A binder for this site on the sulfate transporter/antisigma-factor antagonist STAS protein of Gordonia bronchialis had a mixed surface to cover. Hydrophobic side chains lay among threonines and backbone groups, with acidic residues in the loops and arginines on a helix, so nonpolar surface had to be buried without stranding polar groups.

Target sequence: MTASKPYCLQRFSGEIDMRNTIDFAAVLDRILVEPHDRIVIDMTCVDFAGTSALTVLTQFCAAATESSTRVVVACGRAVARPIEACGLGPIETYDSVDAAIRAISTP

Starting binder, a 63-residue minibinder: SDDPEAEAAKRQAVDNLEKMALNAVKDPAEAALLKKFFKGIRKMPADEMLIYAYKLTKEQKNQ

Predicted starting complex, target first:
């Protein structure tokens, strides 16, 4: 019996900058290769995301939308504020993992 | 509310940080993206703006 729609949960932590943006992008690219309908990106433990990291995140969300895949991002102020201030997106953000999971979950 | 003199000092520090960061960037496309971020983060509360600007500049100097 189908209970709820499956989703992929991917967590990141620390600082995402030029030194590790390639690894960040590679993880996101692997997720898109798999047939996911719903993706939760947990960045609530990310304390800094630089220009390259936020550009990669924006591109990932756009690519997912083109494949009819819903992406939600859980993040704190360190990520949410630059996204809003710089007009990046659209990126569907939530202030907790629980809120993000609720947004993409179906009973 | 924040001390106006302290906020002005933070804005001046961000101006200086932007100069330092742009001075480290060679590619015009990367410079344009960096300018967009510095413009955007000036809309943030002063303490958050300064922290983010510092980290952006540190990132560019490690390029």
């Amino acid at each position: 019996m189908t209970a709820s729609k499956p989703y992929c949960l991917q967590r990141f932590s620390g600082e995402i900058d030029m030194r590790n943006t390639i690894d960040f992008a590679a993880v996101l690219d692997r997720i898109l290769v798999e047939p996911h309908d719903r993706i939760v990106i947990d960045m609530t433990c990310v304390d800094f995301a630089g220009t390259s990291a936020l550009t990669v995140l924006t591109q990932f969300c756009a690519a997912a939308t083109e494949s009819s895949t819903r992406v939600v991002v859980a993040c704190g102020r360190a990520v949410a504020r630059p996204i809003e201030a710089c007009g990046l997106g659209p990126i569907e953000t939530y202030d907790s993992v629980d809120a993000a999971i609720r947004a993409i979950s179906t009973p | 509310s924040d001390d106006p003199e302290a906020e002005a000092a933070k804005r001046q520090a961000v101006d200086n940080l932007e100069k330092m960061a742009l001075n480290a960037v060679k590619d015009p496309a990367e410079a344009a993206l960096l300018k967009k971020f510095f413009k955007g983060i000036r809309k943030m509360p002063a303490d958050e703006m300064l922290i983010y600007a510092y980290k952006l500049t540190k990132e560019q100097k490690n390029q």

At the outset, the binder's second helix laid Leu33 and Phe37 against the target around Thr51, while its third helix ran past the target's Arg81, Phe48 and Met18. All structures and outcomes here were computed, and none was checked by experiment. Each design was compared with the parent sequence, the best one up to that point.

## Design 1: position 52

Glutamate in place of Tyr52 was predicted to impair binding severely. This third-helix tyrosine had rested against the target's Phe48 and Pro82 and hydrogen-bonded to the Ala49 backbone. The mutant could not be docked with confidence, plausibly because a short, charged side chain suited that nonpolar setting poorly.

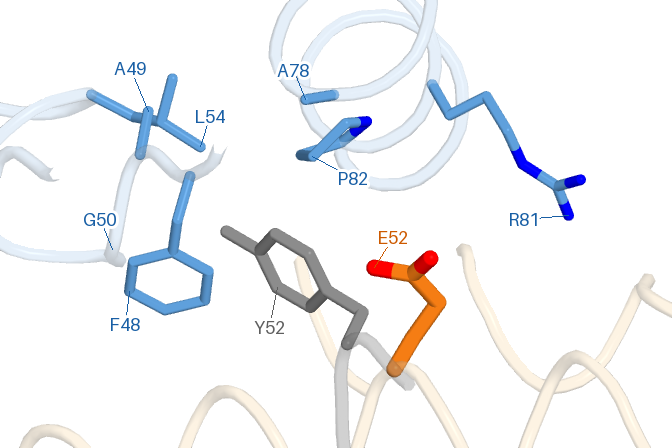
Glutamate (orange) in place of Tyr52 (gray), with target residues in blue, including Phe48, Ala49 and Pro82. Each close-up shows one of several predicted models, with close polar atoms joined by dashes; the description keeps to bonds found in a majority of the models.

## Design 2: positions 36 and 41

Isoleucine in place of Lys36, together with leucine in place of Ile41, left predicted binding essentially unchanged. Both second-helix positions only grazed the target, before and after: residue 36 near its Cys86 and residue 41 near its Ala85.

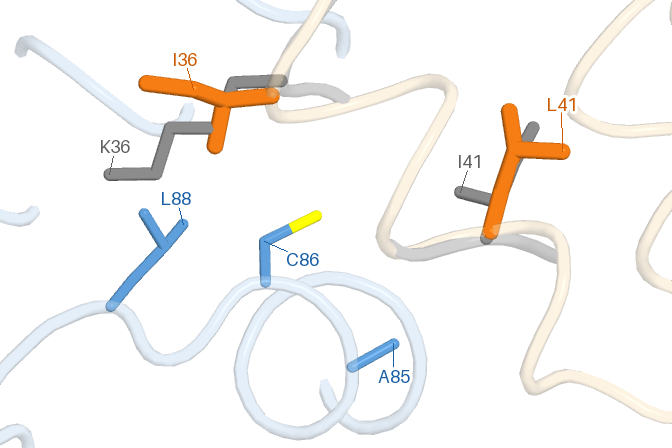
Isoleucine in place of Lys36 and leucine in place of Ile41, near the target's Ala85, Cys86 and Leu88.

## Design 3: position 30

Lysine in place of Glu30 was predicted to improve binding. Neither side chain made a lasting contact with the target from this second-helix position, so the contacts did not explain the gain, although the charge reversal might have acted at a distance. Lys30 entered the parent sequence.

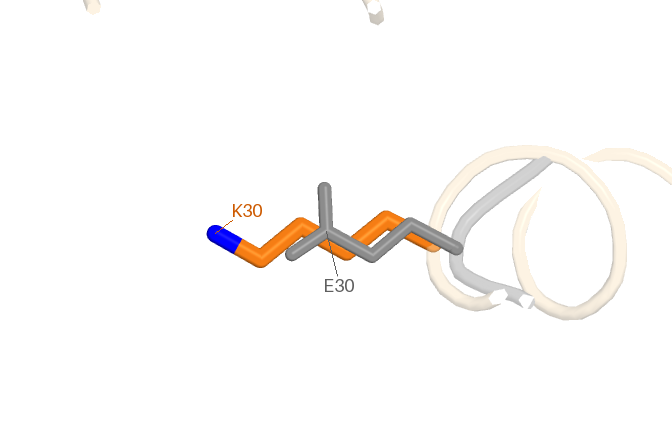
Lysine in place of Glu30, with no target residue close enough to show.

## Design 4: position 62

With tryptophan in place of Asn62, the design was expected to be a much weaker binder. The asparagine, late in the third helix, had no stable partner, whereas the indole reached the target's Asp17 and Arg19. Farther away, binder Met44 and Glu48 found new contacts, but Phe37 left the target's Leu88, and both Met44 and the Lys43 hydrogen bond let go of its Ala85. The bulky ring may have shifted the whole binder.

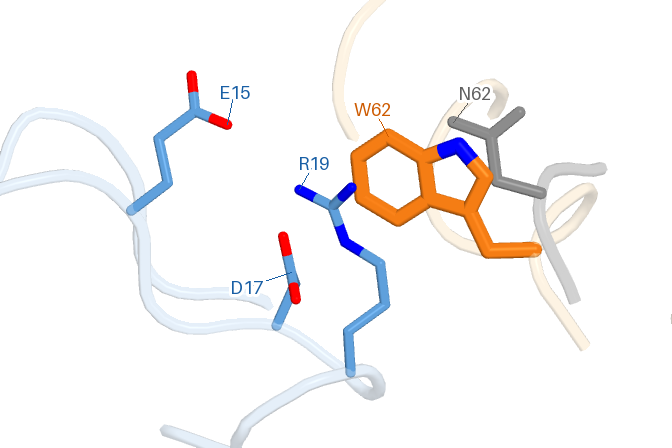
Tryptophan in place of Asn62, beside the target's Glu15, Asp17 and Arg19.

## Design 5: position 36

Tryptophan in place of Lys36 underperformed the parent sequence in silico. Where lysine had skimmed the target's Cys86 and Leu88, tryptophan pressed against Cys86 and hydrogen-bonded to its backbone. The added contacts offered no clear reason for the decline.

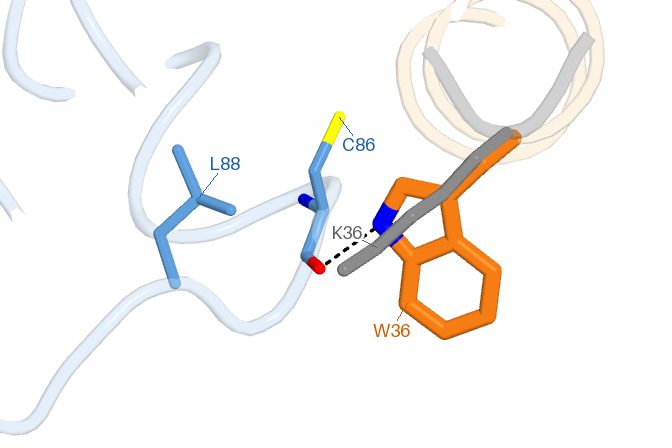
Tryptophan in place of Lys36, near the target's Cys86 and Leu88.

## Design 6: position 36

Leucine in place of Lys36 was predicted to destabilize the complex greatly. It settled against the target's Cys86, but binder Lys43 lost its hydrogen bond to the neighboring Ala85 backbone, which may have been part of the cost. Hydrophobicity alone was apparently not enough here.

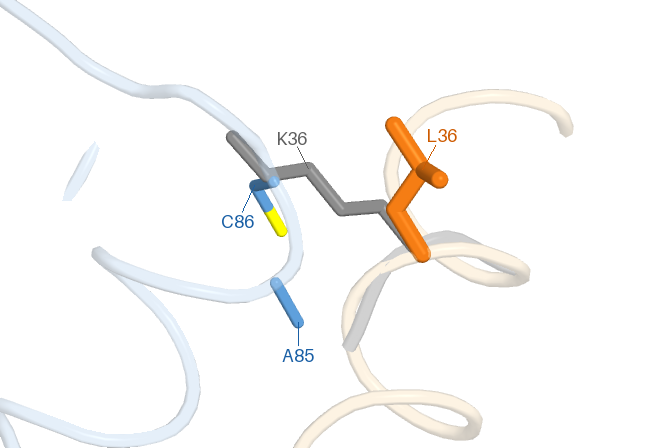
Leucine in place of Lys36 near the target's Ala85 and Cys86, with the old binder superposed on the new pose.

## Design 7: position 48

The design with methionine in place of Glu48 was predicted to bind far more weakly. From the third helix, the glutamate had formed a salt bridge with the target's Arg81. Methionine lay along Arg77 and Arg81 but could not pair with their charges, the likely problem. The binder also lost Leu33's contact with the target's Thr51 and Lys43's bond to its Ala85.

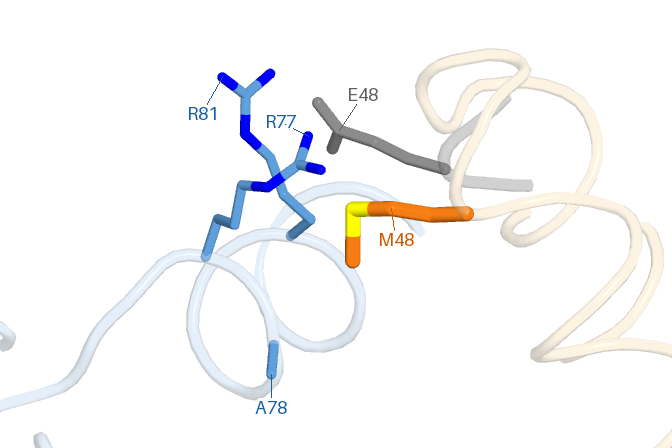
Methionine in place of Glu48, beside the target's Arg77, Ala78 and Arg81.

## Design 8: positions 55 and 63

Glutamine in place of Lys55, combined with asparagine in place of Gln63, was predicted to impair binding sharply. The third-helix lysine had formed a salt bridge with the target's Glu15, hydrogen-bonded to the Asp47 backbone and leaned on Phe48. Glutamine kept only the Phe48 contact, while the terminal residue 63 still met the target's Met18. The lost polar interactions were the more obvious suspect, though the two mutations were not separated.

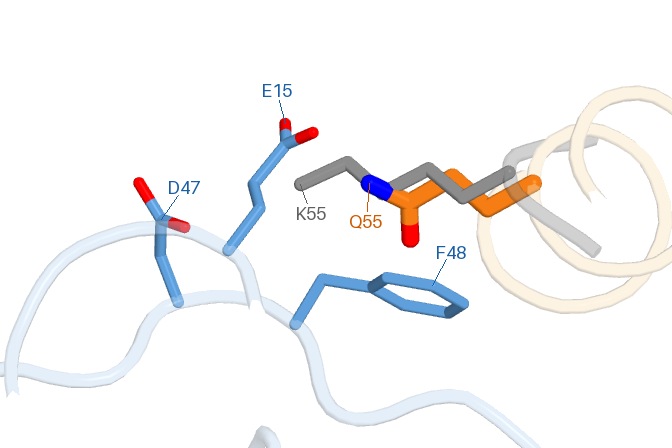
Glutamine in place of Lys55, near the target's Glu15, Asp47 and Phe48.

## Design 9: position 56

Phenylalanine in place of Leu56 gave what was expected to be a weaker binder. The larger third-helix side chain kept leucine's contact with the target's Phe48 and added Gly50 and Thr51, and binder Glu59 gained hydrogen bonds to Thr51. In exchange, binder Tyr52 lost its bond to the target's Ala49, Leu33 left Thr51, and Glu48 no longer lay against Arg81. The ring seemed to make room at the expense of established interactions.

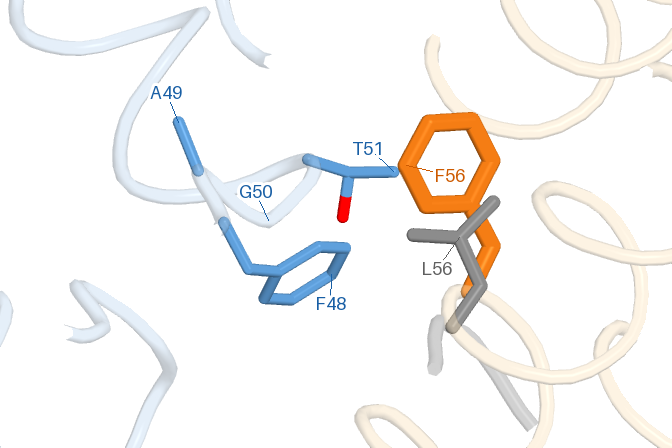
Phenylalanine in place of Leu56, beside the target's Phe48, Ala49, Gly50 and Thr51.

## Design 10: position 60

With tyrosine in place of Gln60, the binder was predicted to bind more tightly. Glutamine had only brushed the target's Met18 from the third helix. Tyrosine lay against both Met18 and Thr51 and hydrogen-bonded to the threonine, with no contacts lost elsewhere. A ring tipped with a hydroxyl probably suited this partly nonpolar, partly polar spot, and Tyr60 was carried forward.

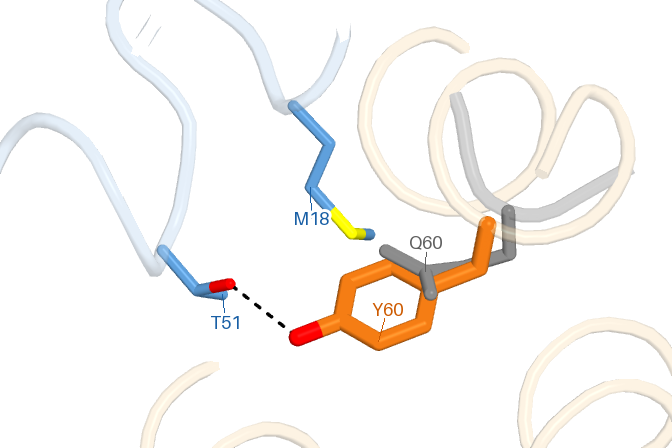
Tyrosine in place of Gln60, beside the target's Met18 and Thr51.

## Design 11: positions 36 and 55

Phenylalanine in place of Lys36, together with glycine in place of Lys55, was predicted to stabilize the complex. The new ring covered the target's Cys86 and Leu88, both of which lysine had merely skimmed. Glycine gave up the salt bridge to the target's Glu15 and most of the contact with Phe48, but binder Lys58 took over that bridge, and Glu59 gained a hydrogen bond to the target's Thr51 backbone.

This handover, not seen in the Gln55 design, may explain why losing Lys55 was tolerated here. Neither mutation could be credited alone, and both joined the parent sequence.

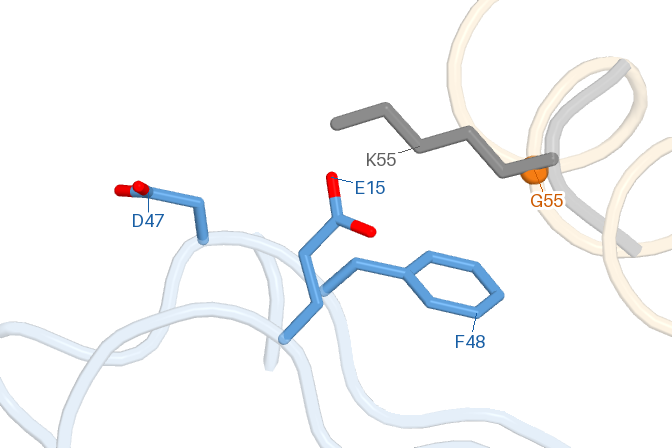
Glycine in place of Lys55, near the target's Glu15, Asp47 and Phe48.

## Design 12: positions 11 and 12

Histidine in place of Arg11 and lysine in place of Gln12 together made no appreciable difference in silico. Both positions lay on the first helix, where neither old nor new side chains engaged the target.

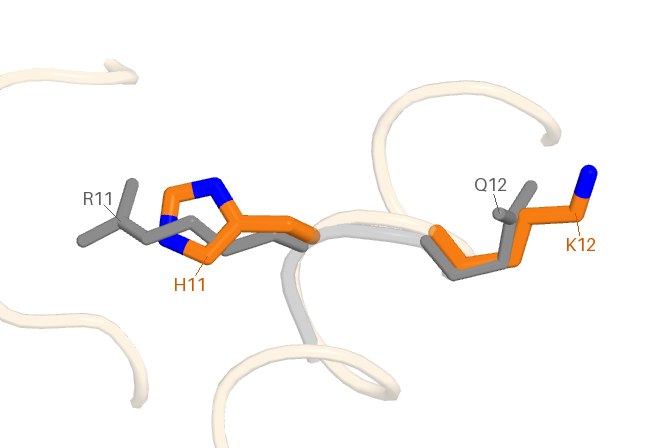
Histidine in place of Arg11 and lysine in place of Gln12, with no target residue close enough to show.

## Design 13: position 48

Tryptophan in place of Glu48 was predicted to impair binding. By now the glutamate bridged both Arg77 and Arg81 of the target. The indole spread over these and Ala78, but the salt bridges disappeared, as did binder Lys43's bond to the target's Ala85. As with methionine, broader contact apparently could not replace a complementary charge.

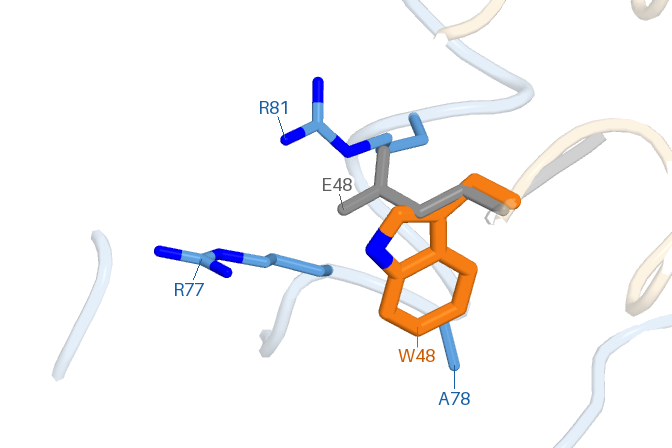
Tryptophan in place of Glu48, beside the target's Arg77, Ala78 and Arg81.

## Design 14: positions 11 and 13

Predicted binding held level with histidine in place of Arg11 and glutamate in place of Ala13. These first-helix residues stayed clear of the target. Binder Glu48 lost its salt bridge to the target's Arg77, which suggested that this second bridge was dispensable while the one to Arg81 remained.

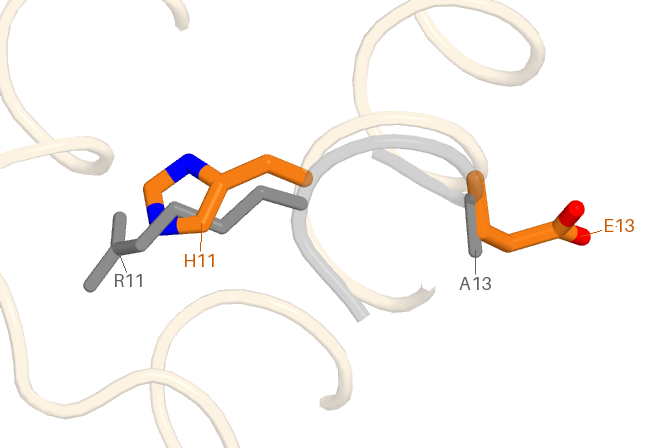
Histidine in place of Arg11 and glutamate in place of Ala13, with no target residue close enough to show.

## Design 15: position 52

The design with methionine in place of Tyr52 underperformed in silico. Methionine preserved the contacts with the target's Phe48 and Pro82 but had no hydroxyl for the Ala49 backbone. Alongside the glutamate result, this suggested that the position benefited from both nonpolar bulk and a well-placed hydrogen bond.

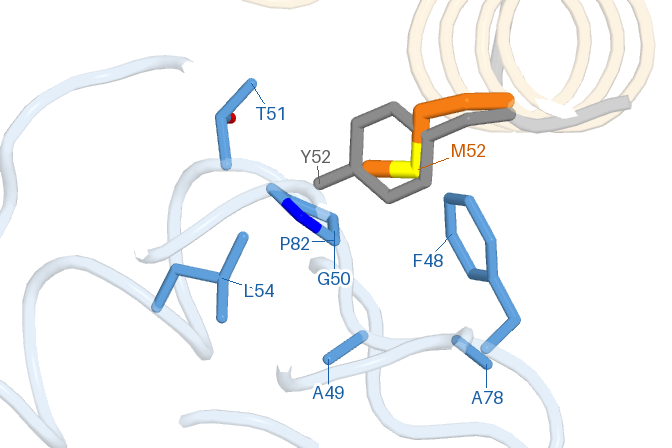
Methionine in place of Tyr52, among target residues including Phe48, Ala49 and Pro82.

## Design 16: position 51

Aspartate in place of Ile51 was predicted to bind about as well as the parent sequence, which was kept. Although it sat next to Tyr52 on the third helix, this binder position held no persistent target contact with either side chain.

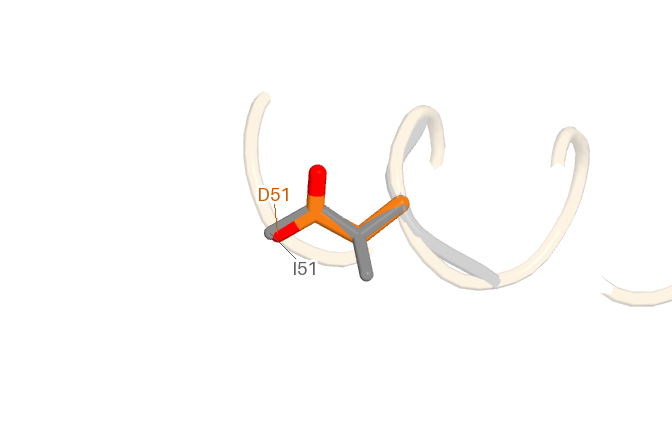
Aspartate in place of Ile51, with no target residue close enough to show.

## Design 17: position 5

Alanine in place of Glu5 had little effect on predicted binding and was not adopted. This first-helix position was outside the interface before and after.

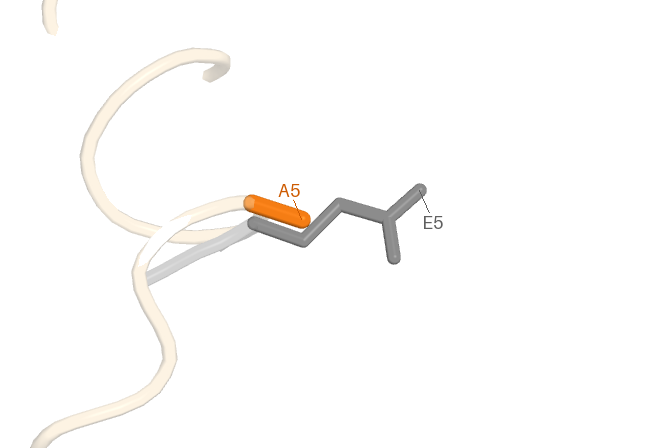
Alanine in place of Glu5, with no target residue close enough to show.

## What the predictions favored

The best sequence was design 11, carrying Lys30, Phe36, Gly55 and Tyr60. It was predicted to bind far more tightly than the starting binder, through a confidently modelled interface.

Final binder: SDDPEAEAAKRQAVDNLEKMALNAVKDPAKAALLKFFFKGIRKMPADEMLIYAYGLTKEYKNQ

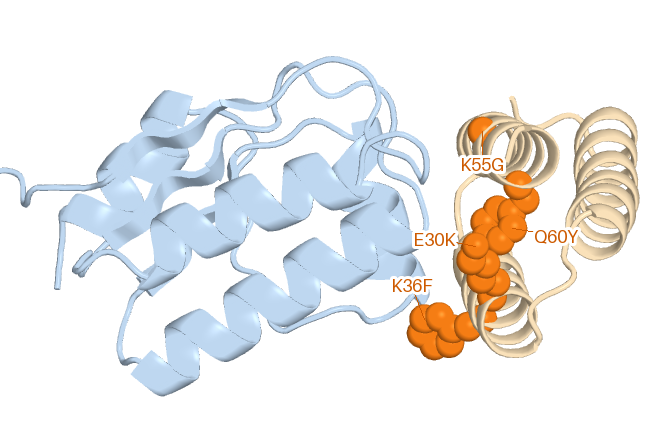
The final complex, with the target pale blue, the binder pale orange and side chains that differ from the start as orange spheres.

The predictions favored tyrosines where nonpolar surface adjoined a hydrogen-bonding partner: binder Tyr52 at the target's Phe48, Pro82 and Ala49, and Tyr60 at its Met18 and Thr51. Binder Leu33, Phe36 and Phe37 covered the target's Thr51, Leu54, Cys86 and Leu88, although Phe36 was only assessed with Gly55. Charges were best matched, with an acid at binder position 48 facing the target's Arg81 and a lysine, finally Lys58, facing its Glu15. Binder Lys43 and Glu59 bonded to the target's backbone, and every design that lost the Lys43 bond was predicted to bind more weakly. Lys30 was favored without any lasting contact, while the first-helix mutations mattered little.

The models argued against replacing Tyr52, putting a hydrophobic residue at 48, using leucine or tryptophan at 36, or adding a large ring at 56 or 62. Extra contact was repeatedly a poor trade when it displaced existing polar interactions.